# Swaps in a minibinder against a gammaproteobacterial oxidoreductase

The target is an oxidoreductase from Gammaproteobacteria.

Target sequence: MTENDLASLFNNSALFKALGFNIIEINDDAIVMEINDDNPCHQGGFGVLTSLGINGAVISAALESAIGLCGFNALGREPAGVVELSVKILRVIRKKPCRVEARVDNKNNNVAFISATLISARGGICATGTGIVLKSKTTEATQ

Starting minibinder sequence: SEVENVLSFIGDGSSMKALLEIAKENGDKKLGREVLRYIKKHHPEEYDDFINSFPEDLRDWAKSL

Predicted starting complex, target first:
Amino acid sequence: MTENDLASLFNNSALFKALGFNIIEINDDAIVMEINDDNPCHQGGFGVLTSLGINGAVISAALESAIGLCGFNALGREPAGVVELSVKILRVIRKKPCRVEARVDNKNNNVAFISATLISARGGICATGTGIVLKSKTTEATQ
Amino acid sequence: SEVENVLSFIGDGSSMKALLEIAKENGDKKLGREVLRYIKKHHPEEYDDFINSFPEDLRDWAKSL
């Protein structure tokens, strides 16, 4: 499966369509995801105002998605999942497009440590995330 | 297989259909068969209805595999 096939699979998933996430680059140790749609799911920080940029739940989902894909790909596309996620929301995102850049900080055969940044249209860092992607138990060939 | 792992990680109805359309456009029958095998293995009772819901060109191509 090529990197373009993988990106297309994610970009056509129900989650990515619903939240407006679009993978634009996949490398062995990094991914880039863009958010550029006028999406009602982004609205309503603290449930009140349409003008407050992208809400924290969507920001957290964007960071987790980018971190998870980055680690999954870096670990050889074997069964894996995000087992730890930390998110810091630093500034309001008022304008799109914005992007998430995720990269491998370190890995071994079983675990990847991933960091990600959410970057505004103006180039400012608006959120950061870290995560741990862990292969599912590699000796369990049970299915 | 890599296809099974990727589909288990993120696959759903819309993404699996999109991958089949890419496989068809590229003439990648191996990828097409692997995707269909995955759907039949994990969704056996829904398989026929899912395939029959496809646009005619994609449906006919999928059935030819």

All structures and outcomes here are computed predictions, and none has been tested by experiment.

## Val6→Leu and Asp12→Gly

How does the starting binder, the first parent sequence, respond to Val6→Leu in helix 1 and Asp12→Gly in the following loop?

Result: The mutant is predicted to bind more weakly, and the model cannot place it reliably. In the parent sequence, Val6 rests against target Met1, Leu6, Leu9, Phe72 and Arg77, while Asp12 meets target Ser13 and Ala14, hydrogen-bonding to the latter's backbone. Leucine may crowd its site, or glycine may loosen the loop. Neither swap is kept.

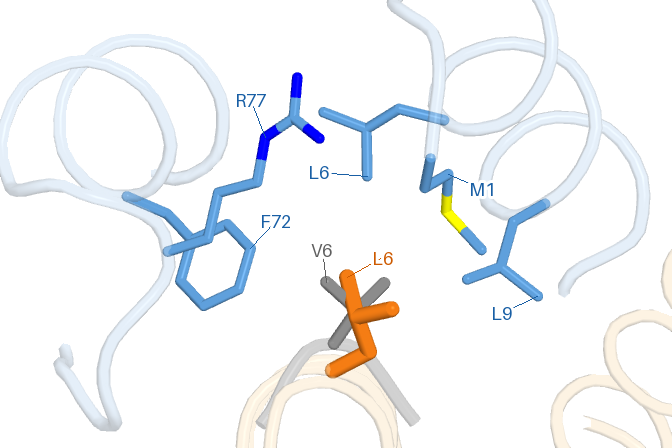
Val6→Leu beside target Met1, Leu6, Leu9, Phe72 and Arg77, with the old side chain gray, the new one orange and target residues blue. The close-ups each come from a single predicted structure, whose polar contacts are dashed; the text follows the consensus of the predictions, so the two can differ.

## Leu19→Ala

What does Leu19→Ala do in the binder's helix 2?

Result: The swap is predicted to stabilize the complex and is carried forward. Leu19 lies against target Leu9, which alanine only grazes. Binder Ile22 now reaches target Asp5 and Leu9, and binder Ser15 hydrogen-bonds to the Leu9 backbone. In exchange, binder Val6 and Leu7 leave Leu9, and binder Ser14 loses its hydrogen bond to target Asn12. The smaller side chain may let helix 2 settle differently.

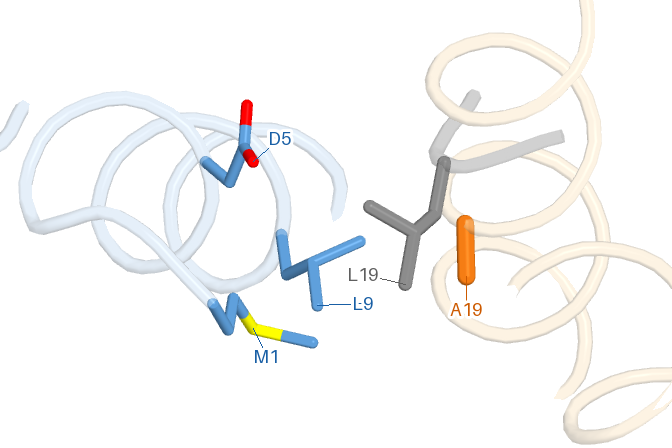
Leu19→Ala with target Met1, Asp5 and Leu9.

## Val6→Ile

Does Val6→Ile in the binder's helix 1 make a difference?

Result: Predicted binding is about the same, and valine stays. Both side chains contact target Met1, Leu6 and Phe72, so this nonpolar patch seems to accept the extra carbon without rewarding it.

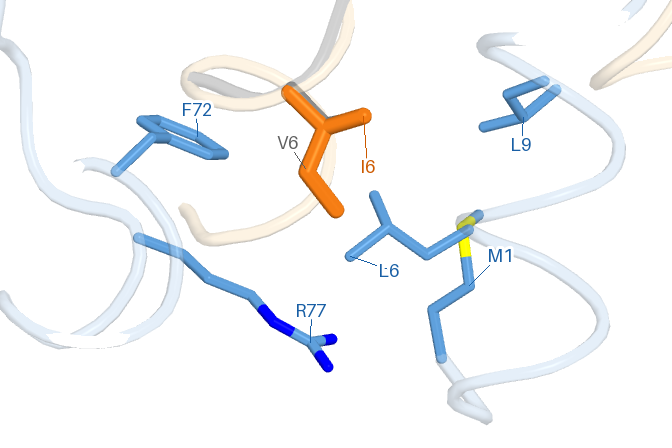
Val6→Ile among target Met1, Leu6, Leu9, Phe72 and Arg77.

## Ala19→Ser

What follows from Ala19→Ser in the binder's helix 2?

Result: By the model, this mutant is far less likely to bind. Alanine lightly brushes target Leu9, whereas the serine mutant has no dependable placement. A hydroxyl may be costly beside leucine, where it could lose water without finding a hydrogen-bond partner. Alanine stays.

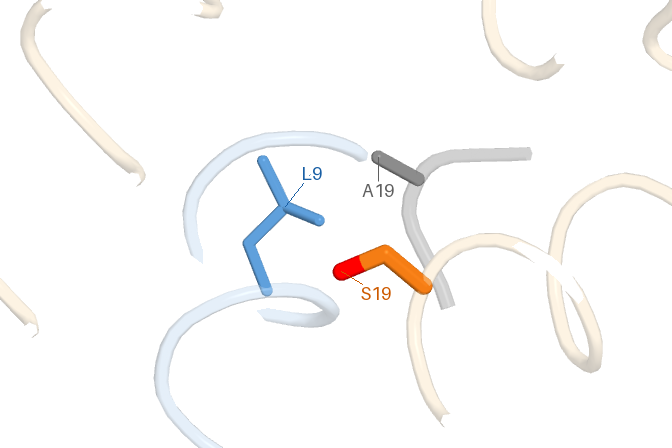
Ala19→Ser next to target Leu9.

## Ser15→Ala

How does the binder fare with Ser15→Ala, early in helix 2?

Result: Predicted binding is essentially unchanged, so the parent sequence keeps serine. Its hydrogen bond to the backbone of target Leu9 gives way to faint contact with target Leu9 and Asn12. That bond apparently adds little, perhaps because water offers serine a similar one.

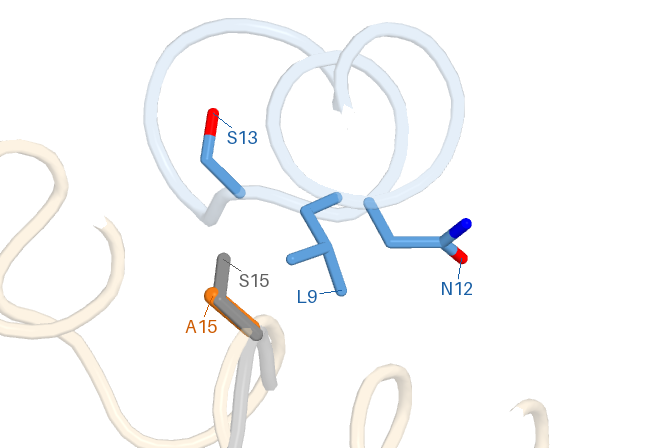
Ser15→Ala near target Leu9, Asn12 and Ser13.

## Asn5→His, Val6→Gly, Leu7→Val and Phe9→Ile

What happens when the binder's helix 1 takes Asn5→His, Val6→Gly, Leu7→Val and Phe9→Ile together?

Result: The swaps are predicted to destabilize the complex greatly, leaving no trustworthy bound structure, and are dropped. In the parent sequence, Asn5 hydrogen-bonds to the backbone of target Arg77, Val6 covers its nonpolar patch, and Phe9 sits against target Phe10, Gly68, Phe72 and Ala80. Binder Leu7 has no lasting contact. Shrinking positions 6 and 9 probably removes buried surface, but no swap can be blamed alone.

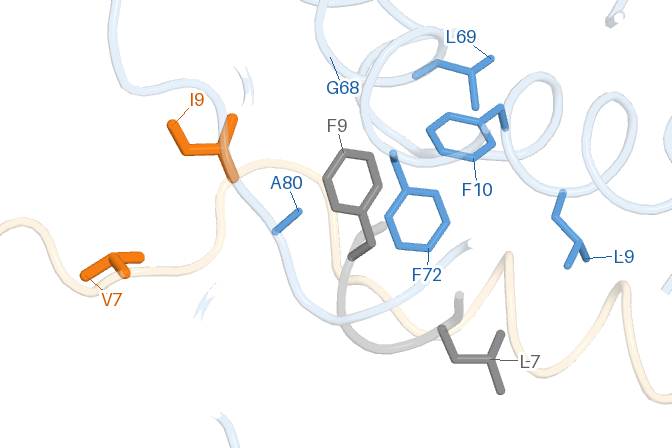
Phe9→Ile and Leu7→Val, laid onto the parent sequence's pose, with target Leu9, Phe10, Gly68, Phe72 and Ala80.

## Asn26→Arg

What is the effect of Asn26→Arg in the binder's helix 2?

Result: The mutant is predicted to bind more tightly and becomes the parent sequence. Asparagine hardly reaches target Asp5. Arginine is longer and positively charged, and it forms a salt bridge with that carboxylate, the likely source of the gain.

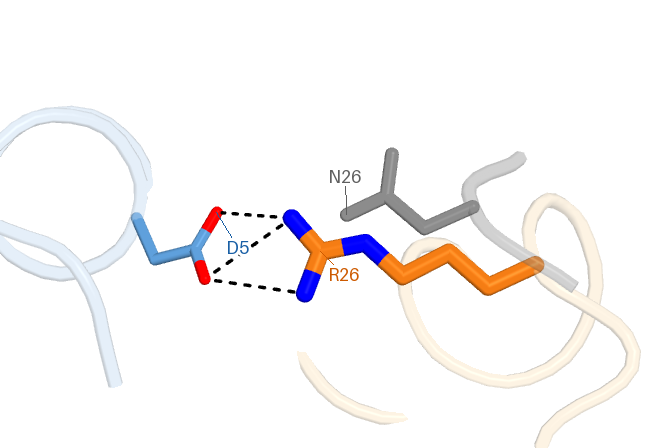
Asn26→Arg with target Asp5.

## Asn5→Val

How does Asn5→Val in helix 1 affect the binder?

Result: Much weaker binding is predicted, and asparagine stays. Asn5 hydrogen-bonds to the backbone of target Arg77 and leans on Glu78 and Pro79 in the same target loop. Valine's side chain cannot make that bond, which may be why the model finds no convincing complex.

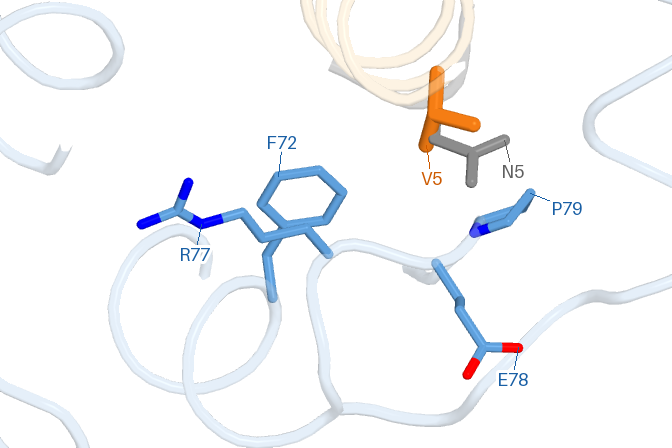
Asn5→Val beside target Phe72, Arg77, Glu78 and Pro79.

## Glu2→Met and Val6→Asn

What comes of pairing Glu2→Met with Val6→Asn in the binder's helix 1?

Result: The mutant is far less likely to bind, by the model, and its position is uncertain. In the parent sequence, Glu2 forms a salt bridge with target Arg77 and hydrogen-bonds to the backbone of target Met1. Methionine removes the charge, while asparagine puts a polar amide where valine meets target Met1, Leu6 and Phe72. Either could be responsible, and neither is kept.

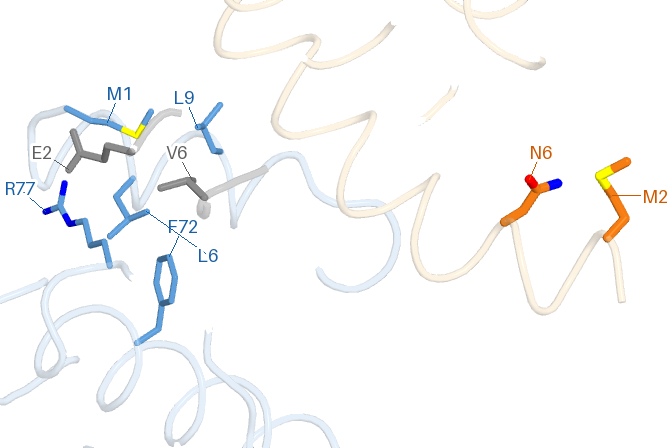
Val6→Asn and Glu2→Met, laid onto the parent sequence's pose, with target Met1, Leu6, Phe72 and Arg77.

## Ile10→Leu

Does Ile10→Leu in the binder's helix 1 matter?

Result: This swap is predicted to destabilize the complex, so isoleucine stays. Both isomers touch target Leu9 and Phe10, but in the mutant, binder Phe9 loses contact with target Ala80. Moving the side chain's branch point may disturb how the neighboring ring sits.

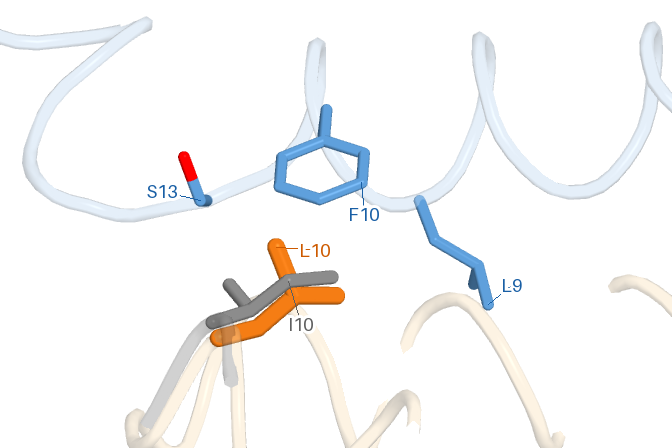
Ile10→Leu with target Leu9, Phe10 and Ser13.

## Ser14→Gly and Ser15→Ala

What do Ser14→Gly and Ser15→Ala do together, early in the binder's helix 2?

Result: Tighter binding is predicted, and both swaps join the parent sequence. Ser14 contacts target Ser13, whereas Gly14 only skims target Asn12. Position 15 goes from glancing contact with target Leu9 and Asn12 to resting on Leu9, a suitable partner for a methyl group. Since Ser15→Ala alone is neutral in an earlier background, glycine may help alanine approach, although Ser14→Gly is not tested alone.

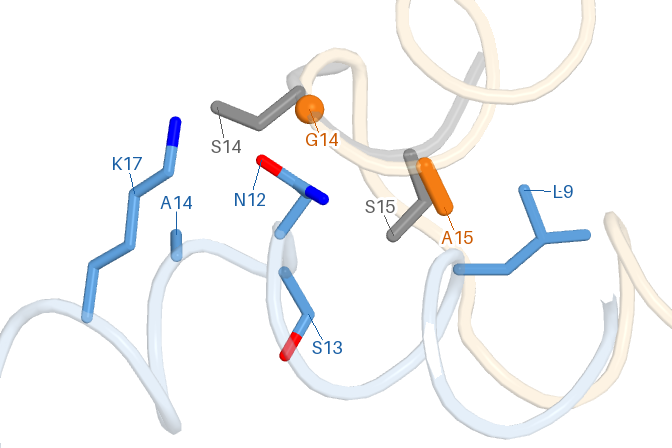
Ser15→Ala and Ser14→Gly near target Leu9, Asn12, Ser13, Ala14 and Lys17.

## Ser8→Tyr

How does the binder respond to Ser8→Tyr in helix 1?

Result: By the model, it is about as likely to bind as before. Serine has no consistent target partner, and tyrosine merely brushes Gln143 at the end of the target chain, apparently too little to matter. Serine stays.

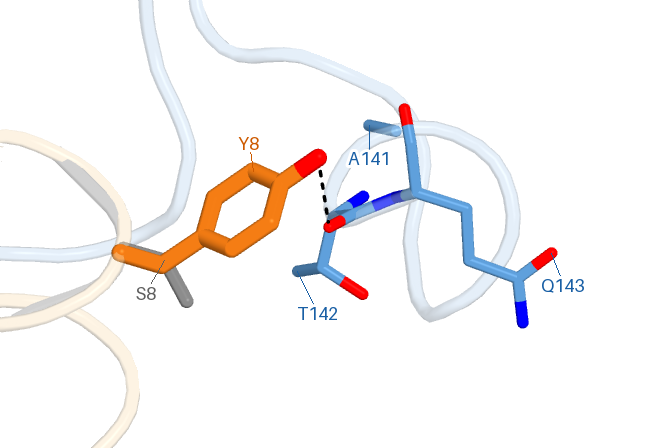
Ser8→Tyr with target Ala141, Thr142 and Gln143.

## Ile10→Phe, Asp12→Tyr, Ala15→Tyr and Ala18→Thr

What happens with Ile10→Phe in the binder's helix 1, Asp12→Tyr in the loop, and Ala15→Tyr and Ala18→Thr in helix 2?

Result: The mutant is predicted to bind much more weakly, with no reliable docked arrangement, and is set aside. In the parent sequence, Ile10 meets target Leu9 and Phe10, Asp12 bonds to the backbone of target Ala14, Ala15 touches target Leu9, and Ala18 touches target Asn12. Every replacement is larger, so crowding is plausible, though the separate effects are unknown.

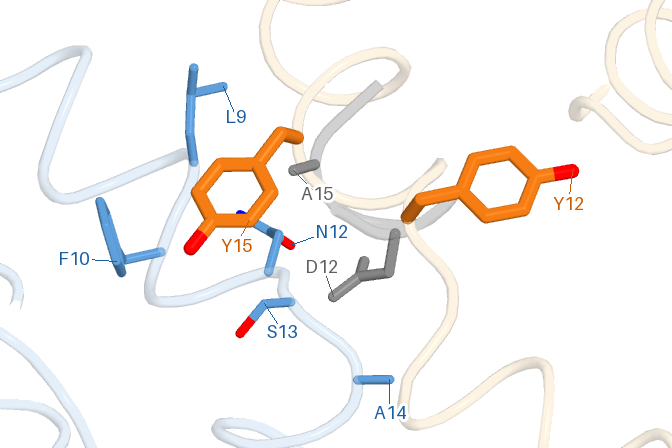
Ala15→Tyr and Asp12→Tyr, laid onto the parent sequence's pose, with target Leu9, Phe10, Asn12, Ser13 and Ala14.

## Gly11→Asn, Ala23→Gly, Glu25→Asp and Arg37→Asn

What happens with Gly11→Asn in the binder's loop, Ala23→Gly and Glu25→Asp in helix 2, and Arg37→Asn in helix 3?

Result: Together they are predicted to stabilize the complex, and all are carried forward. None of the old residues holds a persistent target contact. Among the new ones, only Asn11 even grazes the target, at Gln143. The contacts do not explain the gain, and no single swap can take the credit.

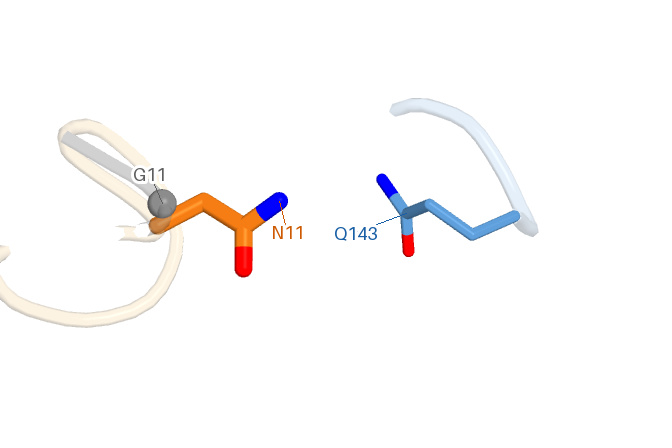
Gly11→Asn with target Gln143.

## Val6→Ile in the updated parent sequence

How does Val6→Ile in the binder's helix 1 fare in this background?

Result: Predicted binding again hardly moves, and valine is retained. Isoleucine keeps valine's contacts with target Met1, Leu6 and Phe72, although binder Glu2 no longer rests against Met1. Either of these β-branched side chains appears to serve.

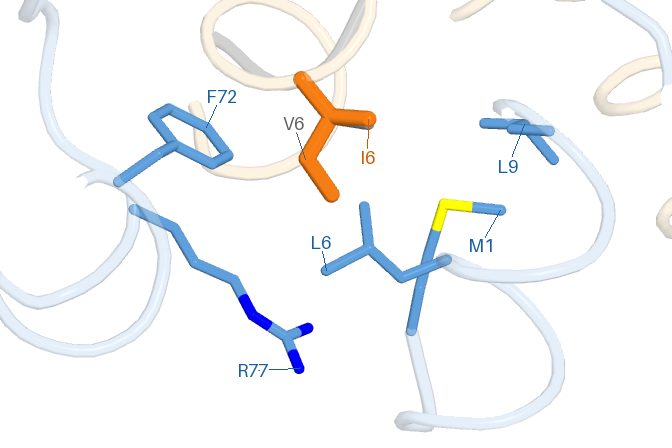
Val6→Ile beside target Met1, Leu6, Leu9, Phe72 and Arg77.

## Phe9→Leu and Asn in place of Arg26

What is the effect of Phe9→Leu in the binder's helix 1 with Arg26→Asn in helix 2?

Result: The pair is predicted to destabilize the complex severely and is not kept. Leucine still meets target Phe10 and Phe72 but misses Gly68 and Ala80, which the larger ring reaches. Asparagine gives up the salt bridge to target Asp5, and a new contact between binder Ile10 and target Ser13 does not compensate. Undoing the favorable Asn26→Arg swap probably explains part of the loss, so leucine's share is uncertain.

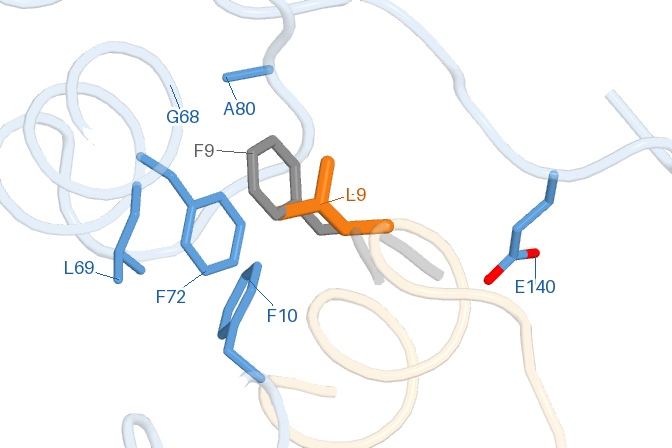
Phe9→Leu among target Phe10, Gly68, Leu69, Phe72 and Ala80.

## Asp12→Lys

What does Asp12→Lys do in the binder's loop?

Result: It makes binding far less likely, by the model, and no well-defined complex emerges. Aspartate lies against target Ser13 and Ala14 and hydrogen-bonds to the Ala14 backbone. A short carboxylate can accept a bond from a backbone NH, while lysine's long, positive side chain cannot, which may explain the loss. Aspartate stays.

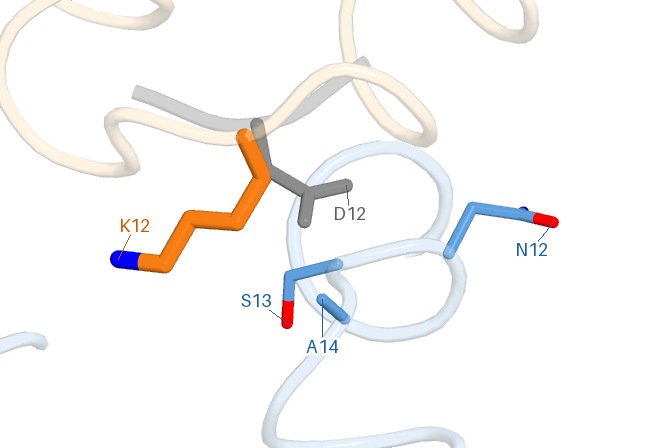
Asp12→Lys near target Asn12, Ser13 and Ala14.

## The resulting design

The best design overall carries Gly11→Asn, Ser14→Gly, Ser15→Ala, Leu19→Ala, Ala23→Gly, Glu25→Asp, Asn26→Arg and Arg37→Asn. It is predicted to bind far more tightly than the starting sequence, and its interface is modelled with confidence.

Final sequence: SEVENVLSFINDGGAMKAALEIGKDRGDKKLGREVLNYIKKHHPEEYDDFINSFPEDLRDWAKSL

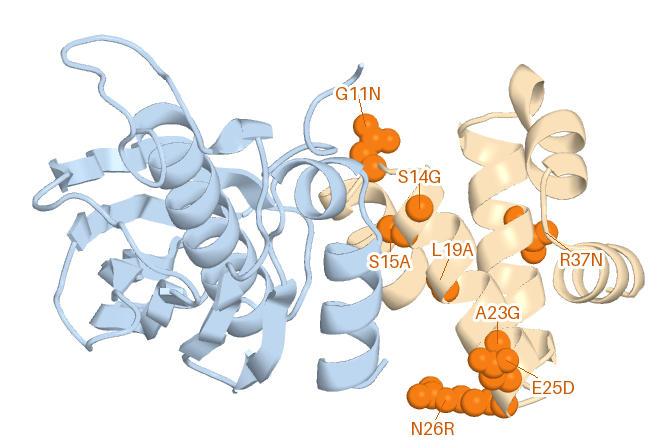
The whole final complex, with the target pale blue, the binder pale orange and side chains that differ from the start as orange spheres.

## What this target wants from a binder

The predictions favor a nonpolar core on binder helix 1. Valine or isoleucine at position 6 meets target Met1, Leu6 and Phe72. Phenylalanine at 9 spans target Phe10, Gly68, Phe72 and Ala80, and isoleucine at 10 covers target Leu9 and Phe10.

Around that core they favor matched polar groups. Binder Asn5 and Asp12 hydrogen-bond to the target backbone at Arg77 and Ala14, while binder Glu2 and Arg26 form salt bridges with target Arg77 and Asp5, respectively. The case for binder Glu2 and Phe9 is less direct, since each is replaced only alongside other swaps.

Where helix 2 passes target Leu9 and Asn12, the predictions favor small residues, with glycine at 14 and alanine at 15, 18 and 19, though only position 19 shows a gain in isolation. Further along, binder Ile22 rests against target Asp5.

Single swaps argue against valine at binder position 5, leucine at 10, lysine at 12, and serine or leucine at 19. Combined swaps suggest, less firmly, avoiding glycine, asparagine or leucine at 6, a smaller side chain at 9, and bulky aromatic rings at 10, 12 and 15.